Client: A lone tryptophan sits among the hydrophobic and acidic residues of our site on PqqA binding protein, from Gammaproteobacteria.

The target is: MSELLQTSGMDRTQVPRIEKHFRFQWEPAQDCYVLLYPEGMIKMNGSAGEILAVCDGERSIDDIIDLLQTKFPDAGDLADDILEFLTVAHEKRWIAVN

The starting nanobody is: EVQLVESGGGLVKPGGSLRLSCAASGFTDSILAMAWFRQAPGKEREFVSAIYPSGKTYYADSVKGRFTISRDNAKNSLYLQMNSLRAEDTAVYYCAARTMFNSFKEYGYWGQGTLVTVSS

Here is the predicted structure of the unmutated complex.
């Protein structure tokens, strides 16, 4: 693996949080999580919603992986799914990291 | 709607090579993982290989060292290079995709398959 292939800004010690201009909430009528912003709404169903629900600005990426591995024990190894999702979410500016 | 269309299947002799292609269209910028599965007659569908946007790849033990998965960066295309083919590789091969909105590890989109026959 070369340095050019490493995803910039994403390592397991970073602490993701949802960007401040979104409101993240469970929407009973949609039976899924949503990200609300001034011009609209994004449905965060499936794994996207589960991951964002634990991006609280206090848990590191390692903590998030451990938490979701415990919550979904029959899903197998989730680390790559979670890391790949967080990379995309950061690029889309759904989340920030410190 | 996502559509996945496989091509490149056919008849090949043992020891030979074949390259499968899969073209993805529709909402492709939500795709997280792409994969190949296969199903031989009378058997359950089995995982063959997967690739993530980072380029990270996974292979079933039965194909490691013989098969190589790749995807076109400009694209929407997935490939499987199959070398040193054996009779037990005979199957219908399916392209599959999982988006960030599917359940963990769930492939929600599937092609119709392309037949690979390995026979003398």
């Amino acid at each position: 693996m070369s340095e050019l292939l490493q995803t910039s800004g994403m390592d397991r010690t970073q602490v993701p949080r949802i960007e401040k201009h979104f409101r993240f909430q469970w929407e009973p009528a949609q039976d899924c999580y949503v990200l609300l912003y001034p011009e609209g709404m994004i449905k965060m169903n499936g794994s996207a919603g589960e991951i964002l629900a634990v991006c609280d600005g206090e848990r590191s990426i390692d903590d998030i992986i451990d938490l979701l591995q415990t919550k979904f024990p029959d899903a197998g190894d989730l680390a790559d799914d979670i890391l790949e999702f967080l990379t995309v979410a950061h690029e889309k500016r759904w989340i920030a990291v410190n | 709607e996502v559509q996945l269309v496989e091509s490149g299947g056919g008849l090949v002799k043992p020891g030979g090579s074949l390259r499968l292609s899969c073209a993805a269209s529709g909402f492709t910028d939500s795709i997280l993982a792409m994969a190949w599965f296969r199903q031989a007659p009378g058997k359950e569908r089995e995982f063959v290989s997967a690739i993530y946007p980072s380029g990270k790849t996974y292979y079933a033990d039965s194909v490691k060292g013989r098969f190589t998965i790749s995807r076109d960066n400009a694209k929407n295309s997935l490939y499987l290079q199959m070398n040193s083919l054996r009779a037990e590789d005979t199957a219908v091969y399916y392209c599959a995709a999982r988006t960030m909105f599917n359940s963990f590890k769930e492939y929600g989109y599937w092609g119709q398959g392309t037949l690979v026959t390995v026979s003398s």

Consultant: All structures and binding effects here come from computation rather than measurement. Each variant carries edits to the binder and is compared with the reference, the best design so far.

Client: Does the Lys105Val variant bind less well than the starting design?

Consultant: Yes, far less well, by prediction. Binder Lys105 hydrogen-bonds to the backbone of target Asp77, and its own backbone bonds to Asp81. Valine cannot make the side-chain bond, which may be why no reliable binding mode emerges.

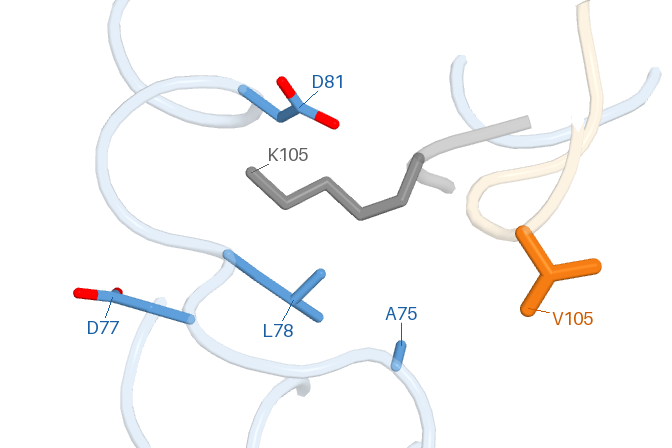
Lys105Val overlaid on the reference pose, with the old side chain gray, the new one orange, and target Asp77, Leu78 and Asp81 blue. Throughout, dashed lines are the polar contacts of just the one model drawn; the text goes by what most predictions agree on, which may be fewer bonds.

Client: Does Pro53Val/Met100Glu/Ser103Arg improve binding?

Consultant: No, predicted binding is far worse, with no dependable placement. Binder Pro53 and Ser103 only graze the target, while Met100 rests against target Phe85, Val88 and Trp94. A charge on that greasy patch is plausibly costly, but the edits aren't separated here.

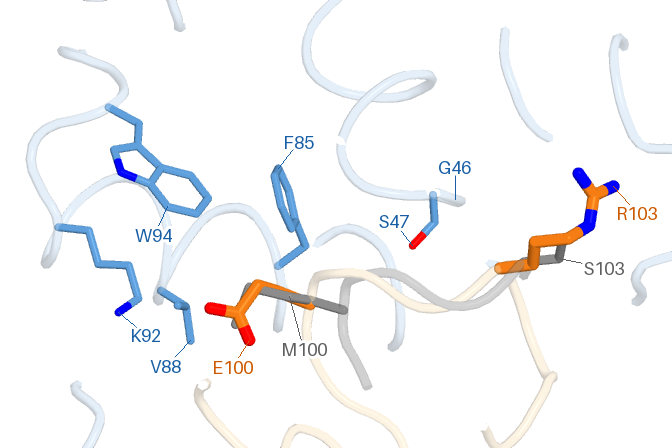
Met100Glu and Ser103Arg with target Gly46, Ser47, Phe85, Val88 and Trp94.

Client: Tell me whether Ser103Leu tends to improve or spoil binding.

Consultant: It is predicted to spoil it badly. The serine only brushes target Gly46 and Ser47, so its contacts don't explain why leucine leaves the docking uncertain.

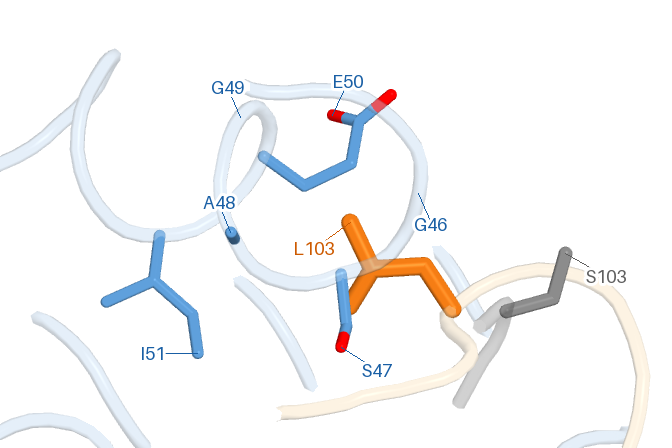
Ser103Leu overlaid on the reference pose, near target Gly46, Ser47 and Glu50.

Client: With Phe104Leu, would you call the binder stronger or weaker?

Consultant: Weaker, as modelled. Binder Phe104 nestles among target Ser47, Glu50, Ile51, Phe72 and Leu78. Leucine loses Glu50 and Ile51, suggesting that it underfills this pocket. Binder Ser54 also loses its backbone hydrogen bond to target Glu84.

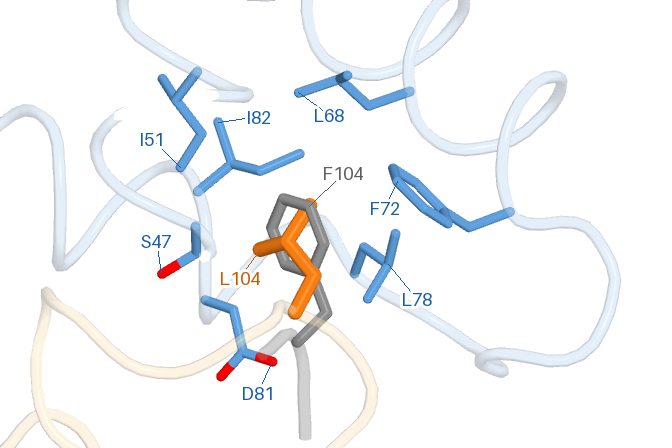
Phe104Leu with target Ser47, Ile51, Phe72 and Leu78.

Client: Does Leu32Phe/Lys56His/Arg98Met bind less well than the reference?

Consultant: Yes, much less well in the prediction, which finds no convincing complex. The edits replace the binder's salt bridges from Lys56 to target Asp80 and from Arg98 to target Asp81, and add bulk beside Glu84. Losing positive charge along this acidic helix may hurt, though no single edit can be blamed.

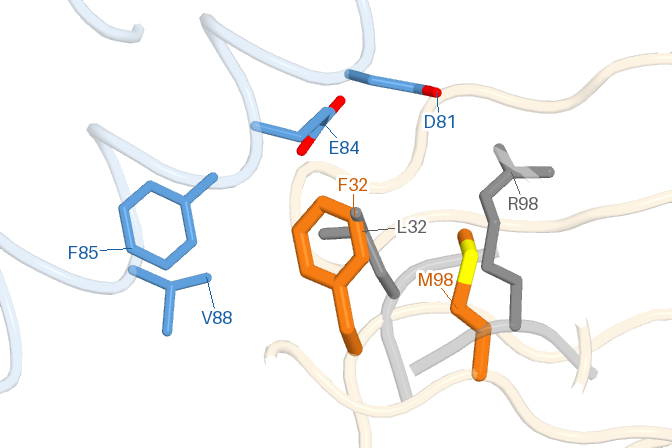
Leu32Phe and Arg98Met with target Asp81, Glu84, Phe85 and Val88.

Client: Does Ser54Glu improve binding?

Consultant: No, computed binding is far worse and the pose unreliable. Binder Ser54 hydrogen-bonds to target Glu84 through both backbone and side chain. Glutamate would probably repel that carboxylate instead.

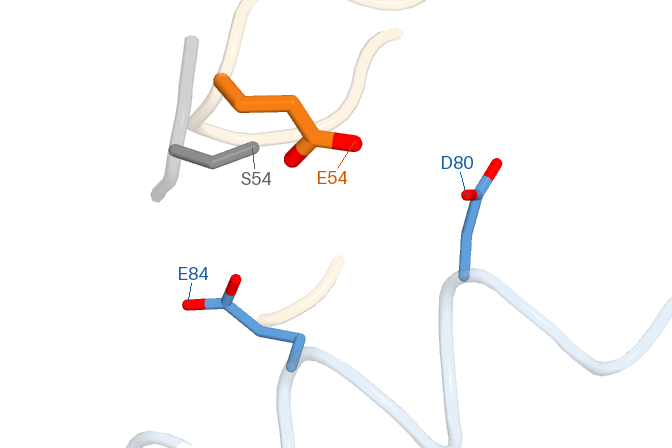
Ser54Glu with target Asp80 and Glu84.

Client: Does Tyr52Arg/Arg98Asn/Phe104Thr tend to help or spoil binding?

Consultant: It is expected to spoil it severely, leaving no trustworthy arrangement. Binder Tyr52 lies across target Asp80, Asp81 and Glu84 and hydrogen-bonds to Asp81. That ring goes together with the Arg98 salt bridge and the pocket-filling Phe104, so the damage could have several sources.

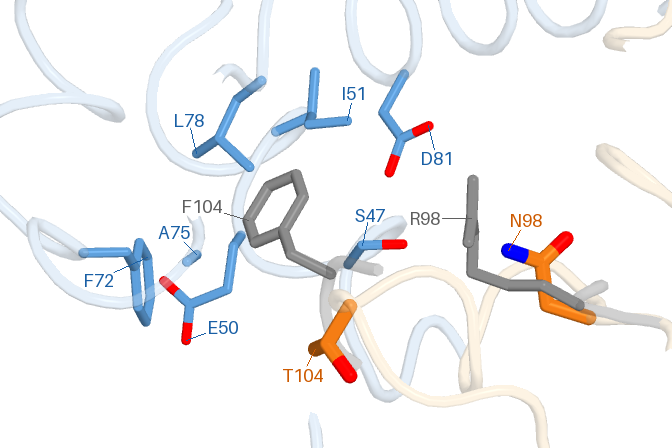
Phe104Thr and Arg98Asn overlaid on the reference pose, with target Ile51, Phe72, Leu78 and Asp81.

Client: Would Pro53Val alone give a stronger or weaker binder?

Consultant: Stronger, by prediction, and it becomes the reference. Valine packs against target Glu84, which proline hardly reaches. Binder Leu32 gains contact with target Phe85 and Val88, and binder Met100 with target Ala89, although its backbone bonds to Ser47 and Ala48 disappear. Removing proline's constraint may let the loops settle differently.

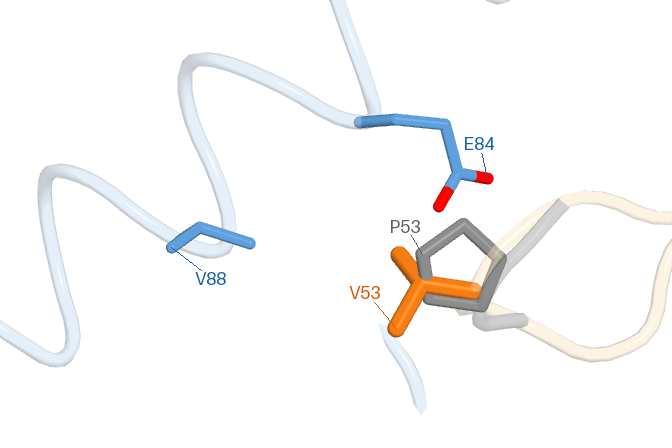
Pro53Val with target Glu84 and Val88.

Client: Does Met100Asp bind less well than this new reference?

Consultant: Yes, far less well, as computed, with no credible pose. The methionine lies against target Phe85, Val88, Ala89, Lys92 and Trp94. Short, charged aspartate would presumably shed water there for little return, consistent with the earlier variant containing glutamate at this position.

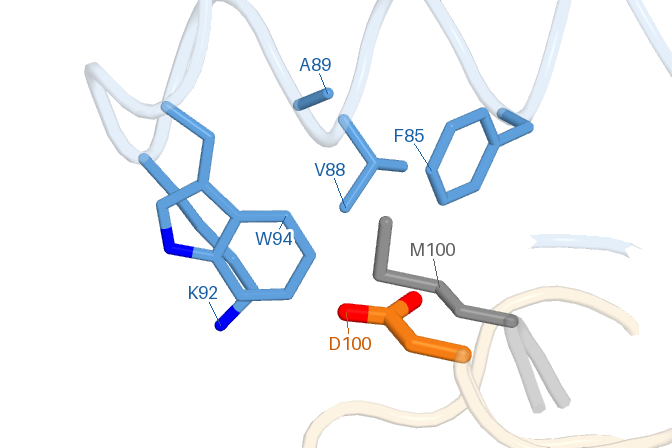
Met100Asp with target Phe85, Val88, Ala89, Lys92 and Trp94.

Client: Does Ala33Val/Tyr58Glu/Ser103Lys improve binding?

Consultant: Yes, predicted binding improves, and all three edits carry forward. Their own contacts don't explain it. Binder Val33 just grazes target Asp81, and Lys103, like serine, skims target Gly46 and Ser47. Binder Glu58 trades tyrosine's hydrogen bond and packing with target Asp80 for a nearby like charge.

Elsewhere, binder Met100 recovers its backbone bonds to target Ser47 and Ala48 while leaving Ala89 and Lys92, and binder Val53 eases off target Glu84. The restored bonds may help, but no one edit earns the credit.

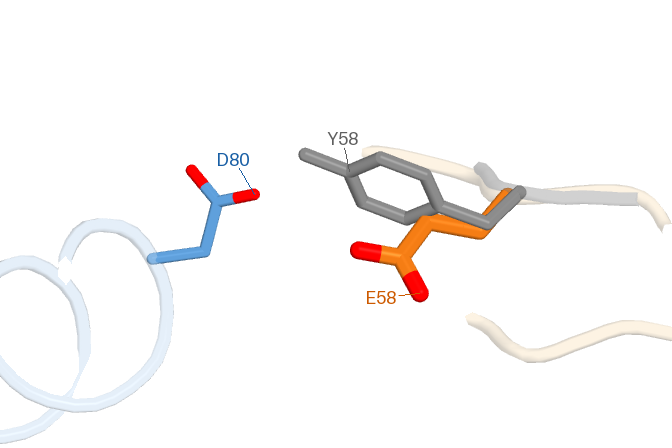
Tyr58Glu with target Asp80.

Client: Tell me whether Arg98Tyr tends to improve or spoil binding.

Consultant: It tends to improve it in the model, so it joins the reference. Arginine's salt bridge to target Asp81 gives way to a tyrosine that both hydrogen-bonds to and packs against that residue. Binder Lys105 now forms a salt bridge with Asp81, so the design seems to gain packing while the acid keeps a charged partner.

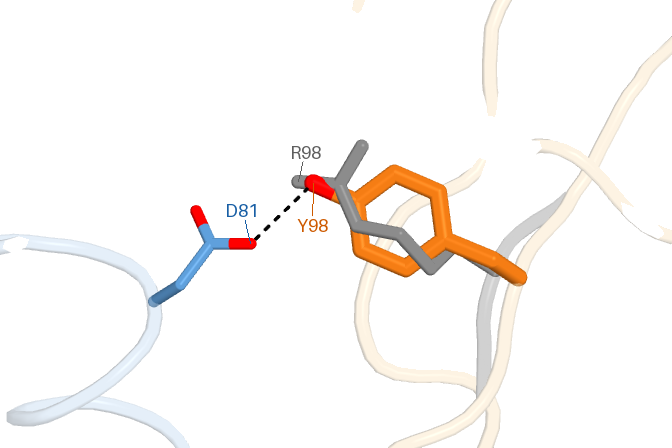
Arg98Tyr with target Asp81.

Client: With Lys56Tyr, is the binder stronger or weaker?

Consultant: Much weaker, by prediction. Tyrosine still leans on target Asp80, but lysine's salt bridge is gone, and no other residue takes it over. Charge appears to matter here, perhaps especially with binder Glu58 also near that aspartate.

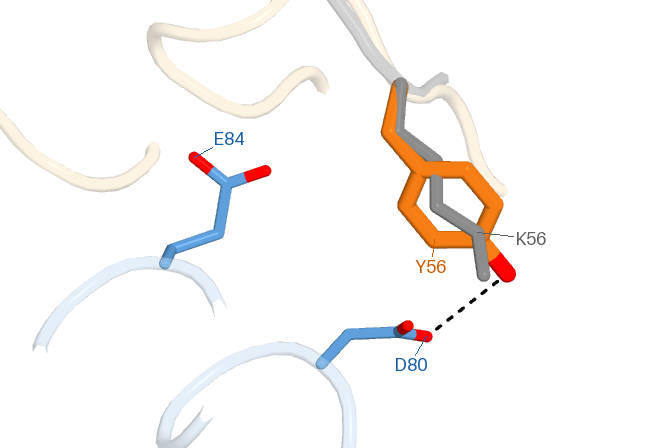
Lys56Tyr with target Asp80 and Glu84.

Client: Does Lys105Thr bind less well than the reference?

Consultant: Yes, modelled binding falls sharply and the placement is uncertain. In this reference, the lysine bonds to the backbone of target Asp77, lies along Leu78 and Asp81, and pairs with Asp81's charge. Threonine, like valine, lacks the reach and charge that this job probably requires.

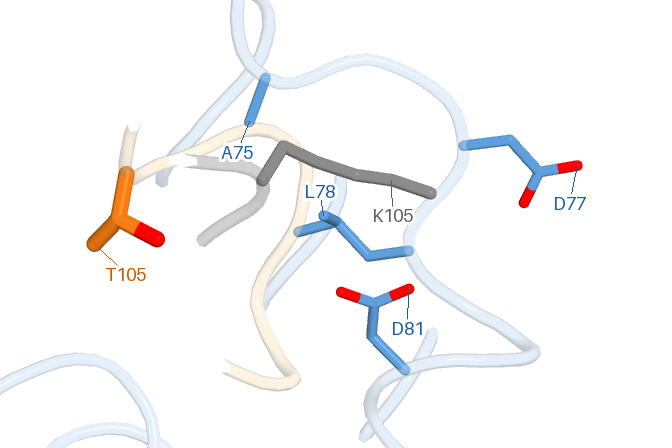
Lys105Thr overlaid on the reference pose, with target Asp77, Leu78 and Asp81.

Client: Does Val53Ile/Tyr98Leu/Lys105Arg improve binding?

Consultant: No, it is expected to be far worse, without a reliable complex. Leucine cannot supply tyrosine's hydrogen bond to target Asp81, arginine keeps lysine's charge but changes its shape, and isoleucine adds bulk near target Glu84 and Val88. Any of these could contribute.

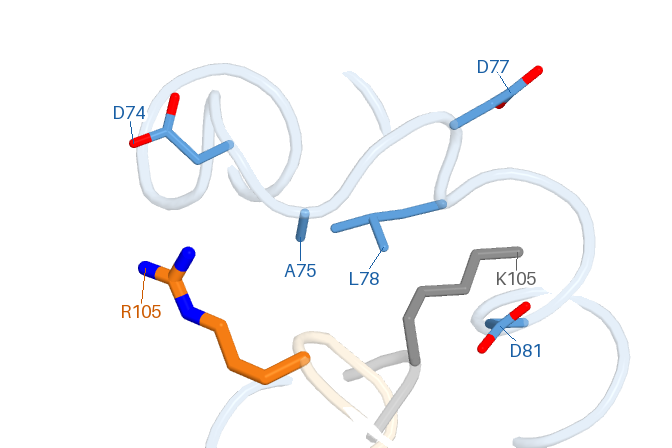
Lys105Arg overlaid on the reference pose, with target Asp74, Asp77, Leu78 and Asp81.

Client: Is Ser54Asn likely to improve or spoil binding?

Consultant: It is predicted to spoil it. Asparagine loses serine's hydrogen bonds and scarcely meets target Glu84. Binder Tyr52 and Tyr98 also lose packing against target Glu84 and Asp81, respectively. Binder Phe104 gains target Ile82, Lys105 gains target Ala75, and Glu58 no longer sits close to target Asp80, but these changes apparently don't compensate.

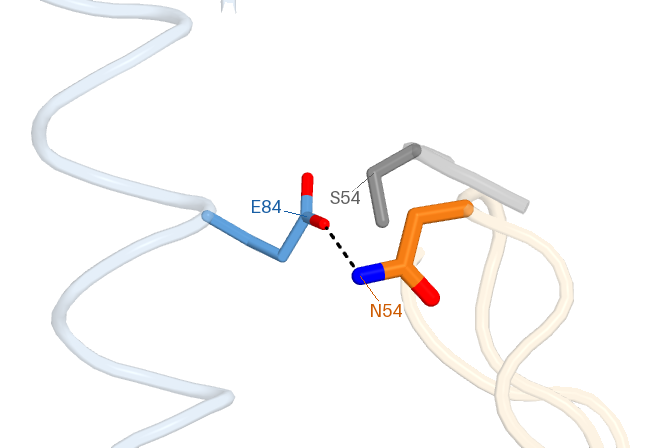
Ser54Asn with target Glu84.

Client: Would Phe104Ile make a stronger or weaker binder?

Consultant: Far weaker, as computed, with no dependable docking. Isoleucine is hydrophobic too, but it branches near the backbone and probably cannot follow the ring in among target Ile51, Phe72 and Leu78.

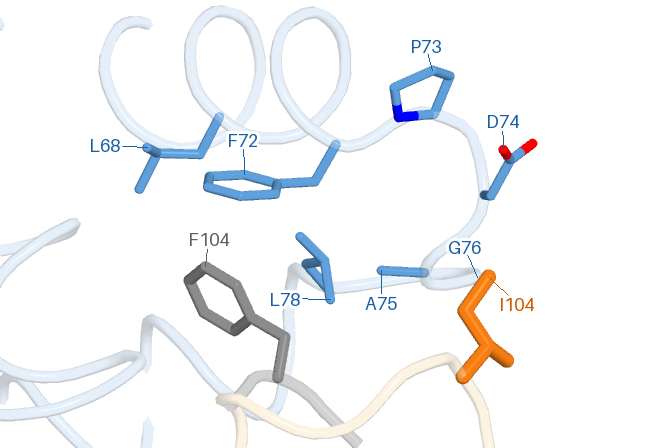
Phe104Ile overlaid on the reference pose, with target Leu68, Phe72 and Leu78.

Client: Does Phe104Arg bind less well than the reference?

Consultant: Yes, far less well in the prediction, and its pose can't be trusted. Arginine has the length, but would bring a charge into the largely hydrophobic pocket. Nearby target Glu50 seemingly cannot offset that.

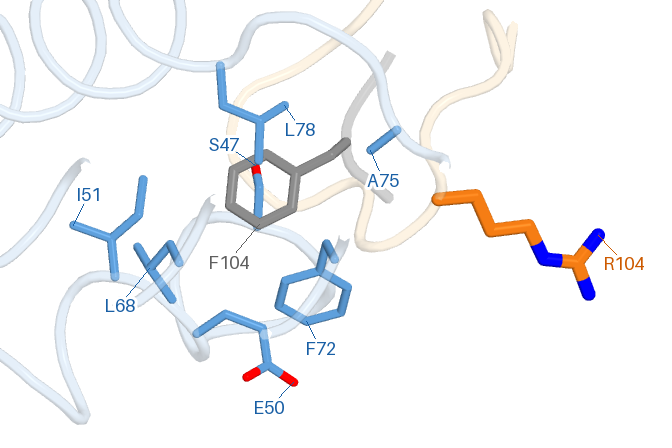
Phe104Arg overlaid on the reference pose, with target Glu50, Ile51, Phe72 and Leu78.

Client: Which design comes out best overall?

Consultant: The one carrying Ala33Val/Pro53Val/Tyr58Glu/Arg98Tyr/Ser103Lys. It is predicted to bind far better than the start, and its interface is modelled with confidence.

Its sequence is: EVQLVESGGGLVKPGGSLRLSCAASGFTDSILVMAWFRQAPGKEREFVSAIYVSGKTEYADSVKGRFTISRDNAKNSLYLQMNSLRAEDTAVYYCAAYTMFNKFKEYGYWGQGTLVTVSS

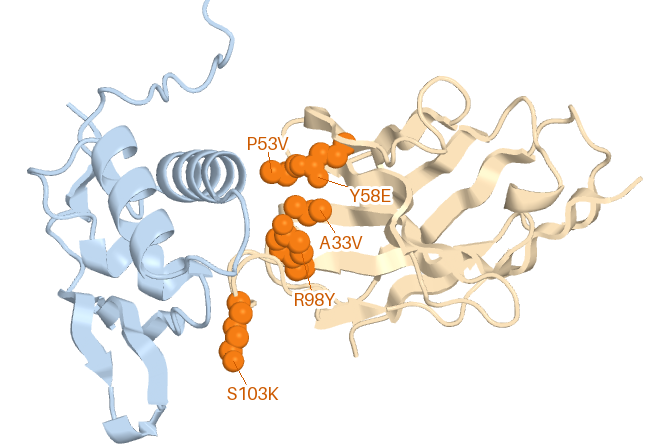
The final complex, with the target pale blue, the binder pale orange and the side chains that differ from the start as orange spheres.

Client: What does this target want from a binder?

Consultant: The predictions favor hydrophobic anchors on the binder's CDR3 loop: a phenylalanine ring at 104 among target Ile51, Phe72 and Leu78, and methionine at 100 against target Phe85, Val88 and Trp94. Binder Phe101 and Asn102, neither of them varied, add packing and backbone hydrogen bonds between target Met44 and Ala48.

They also favor well-fitted partners for the target's acidic helix: positively charged Lys56 for Asp80, Tyr98 and the long Lys105 for Asp81, and small, hydrogen-bonding Ser54 for Glu84. Binder Tyr52 spans those acids, and valine is preferred to proline beside it.

On the binder, they disfavor acids at 54 or 100, smaller or charged replacements at 104, short neutral side chains at 105, leucine at 103, and giving up the salt bridge at 56.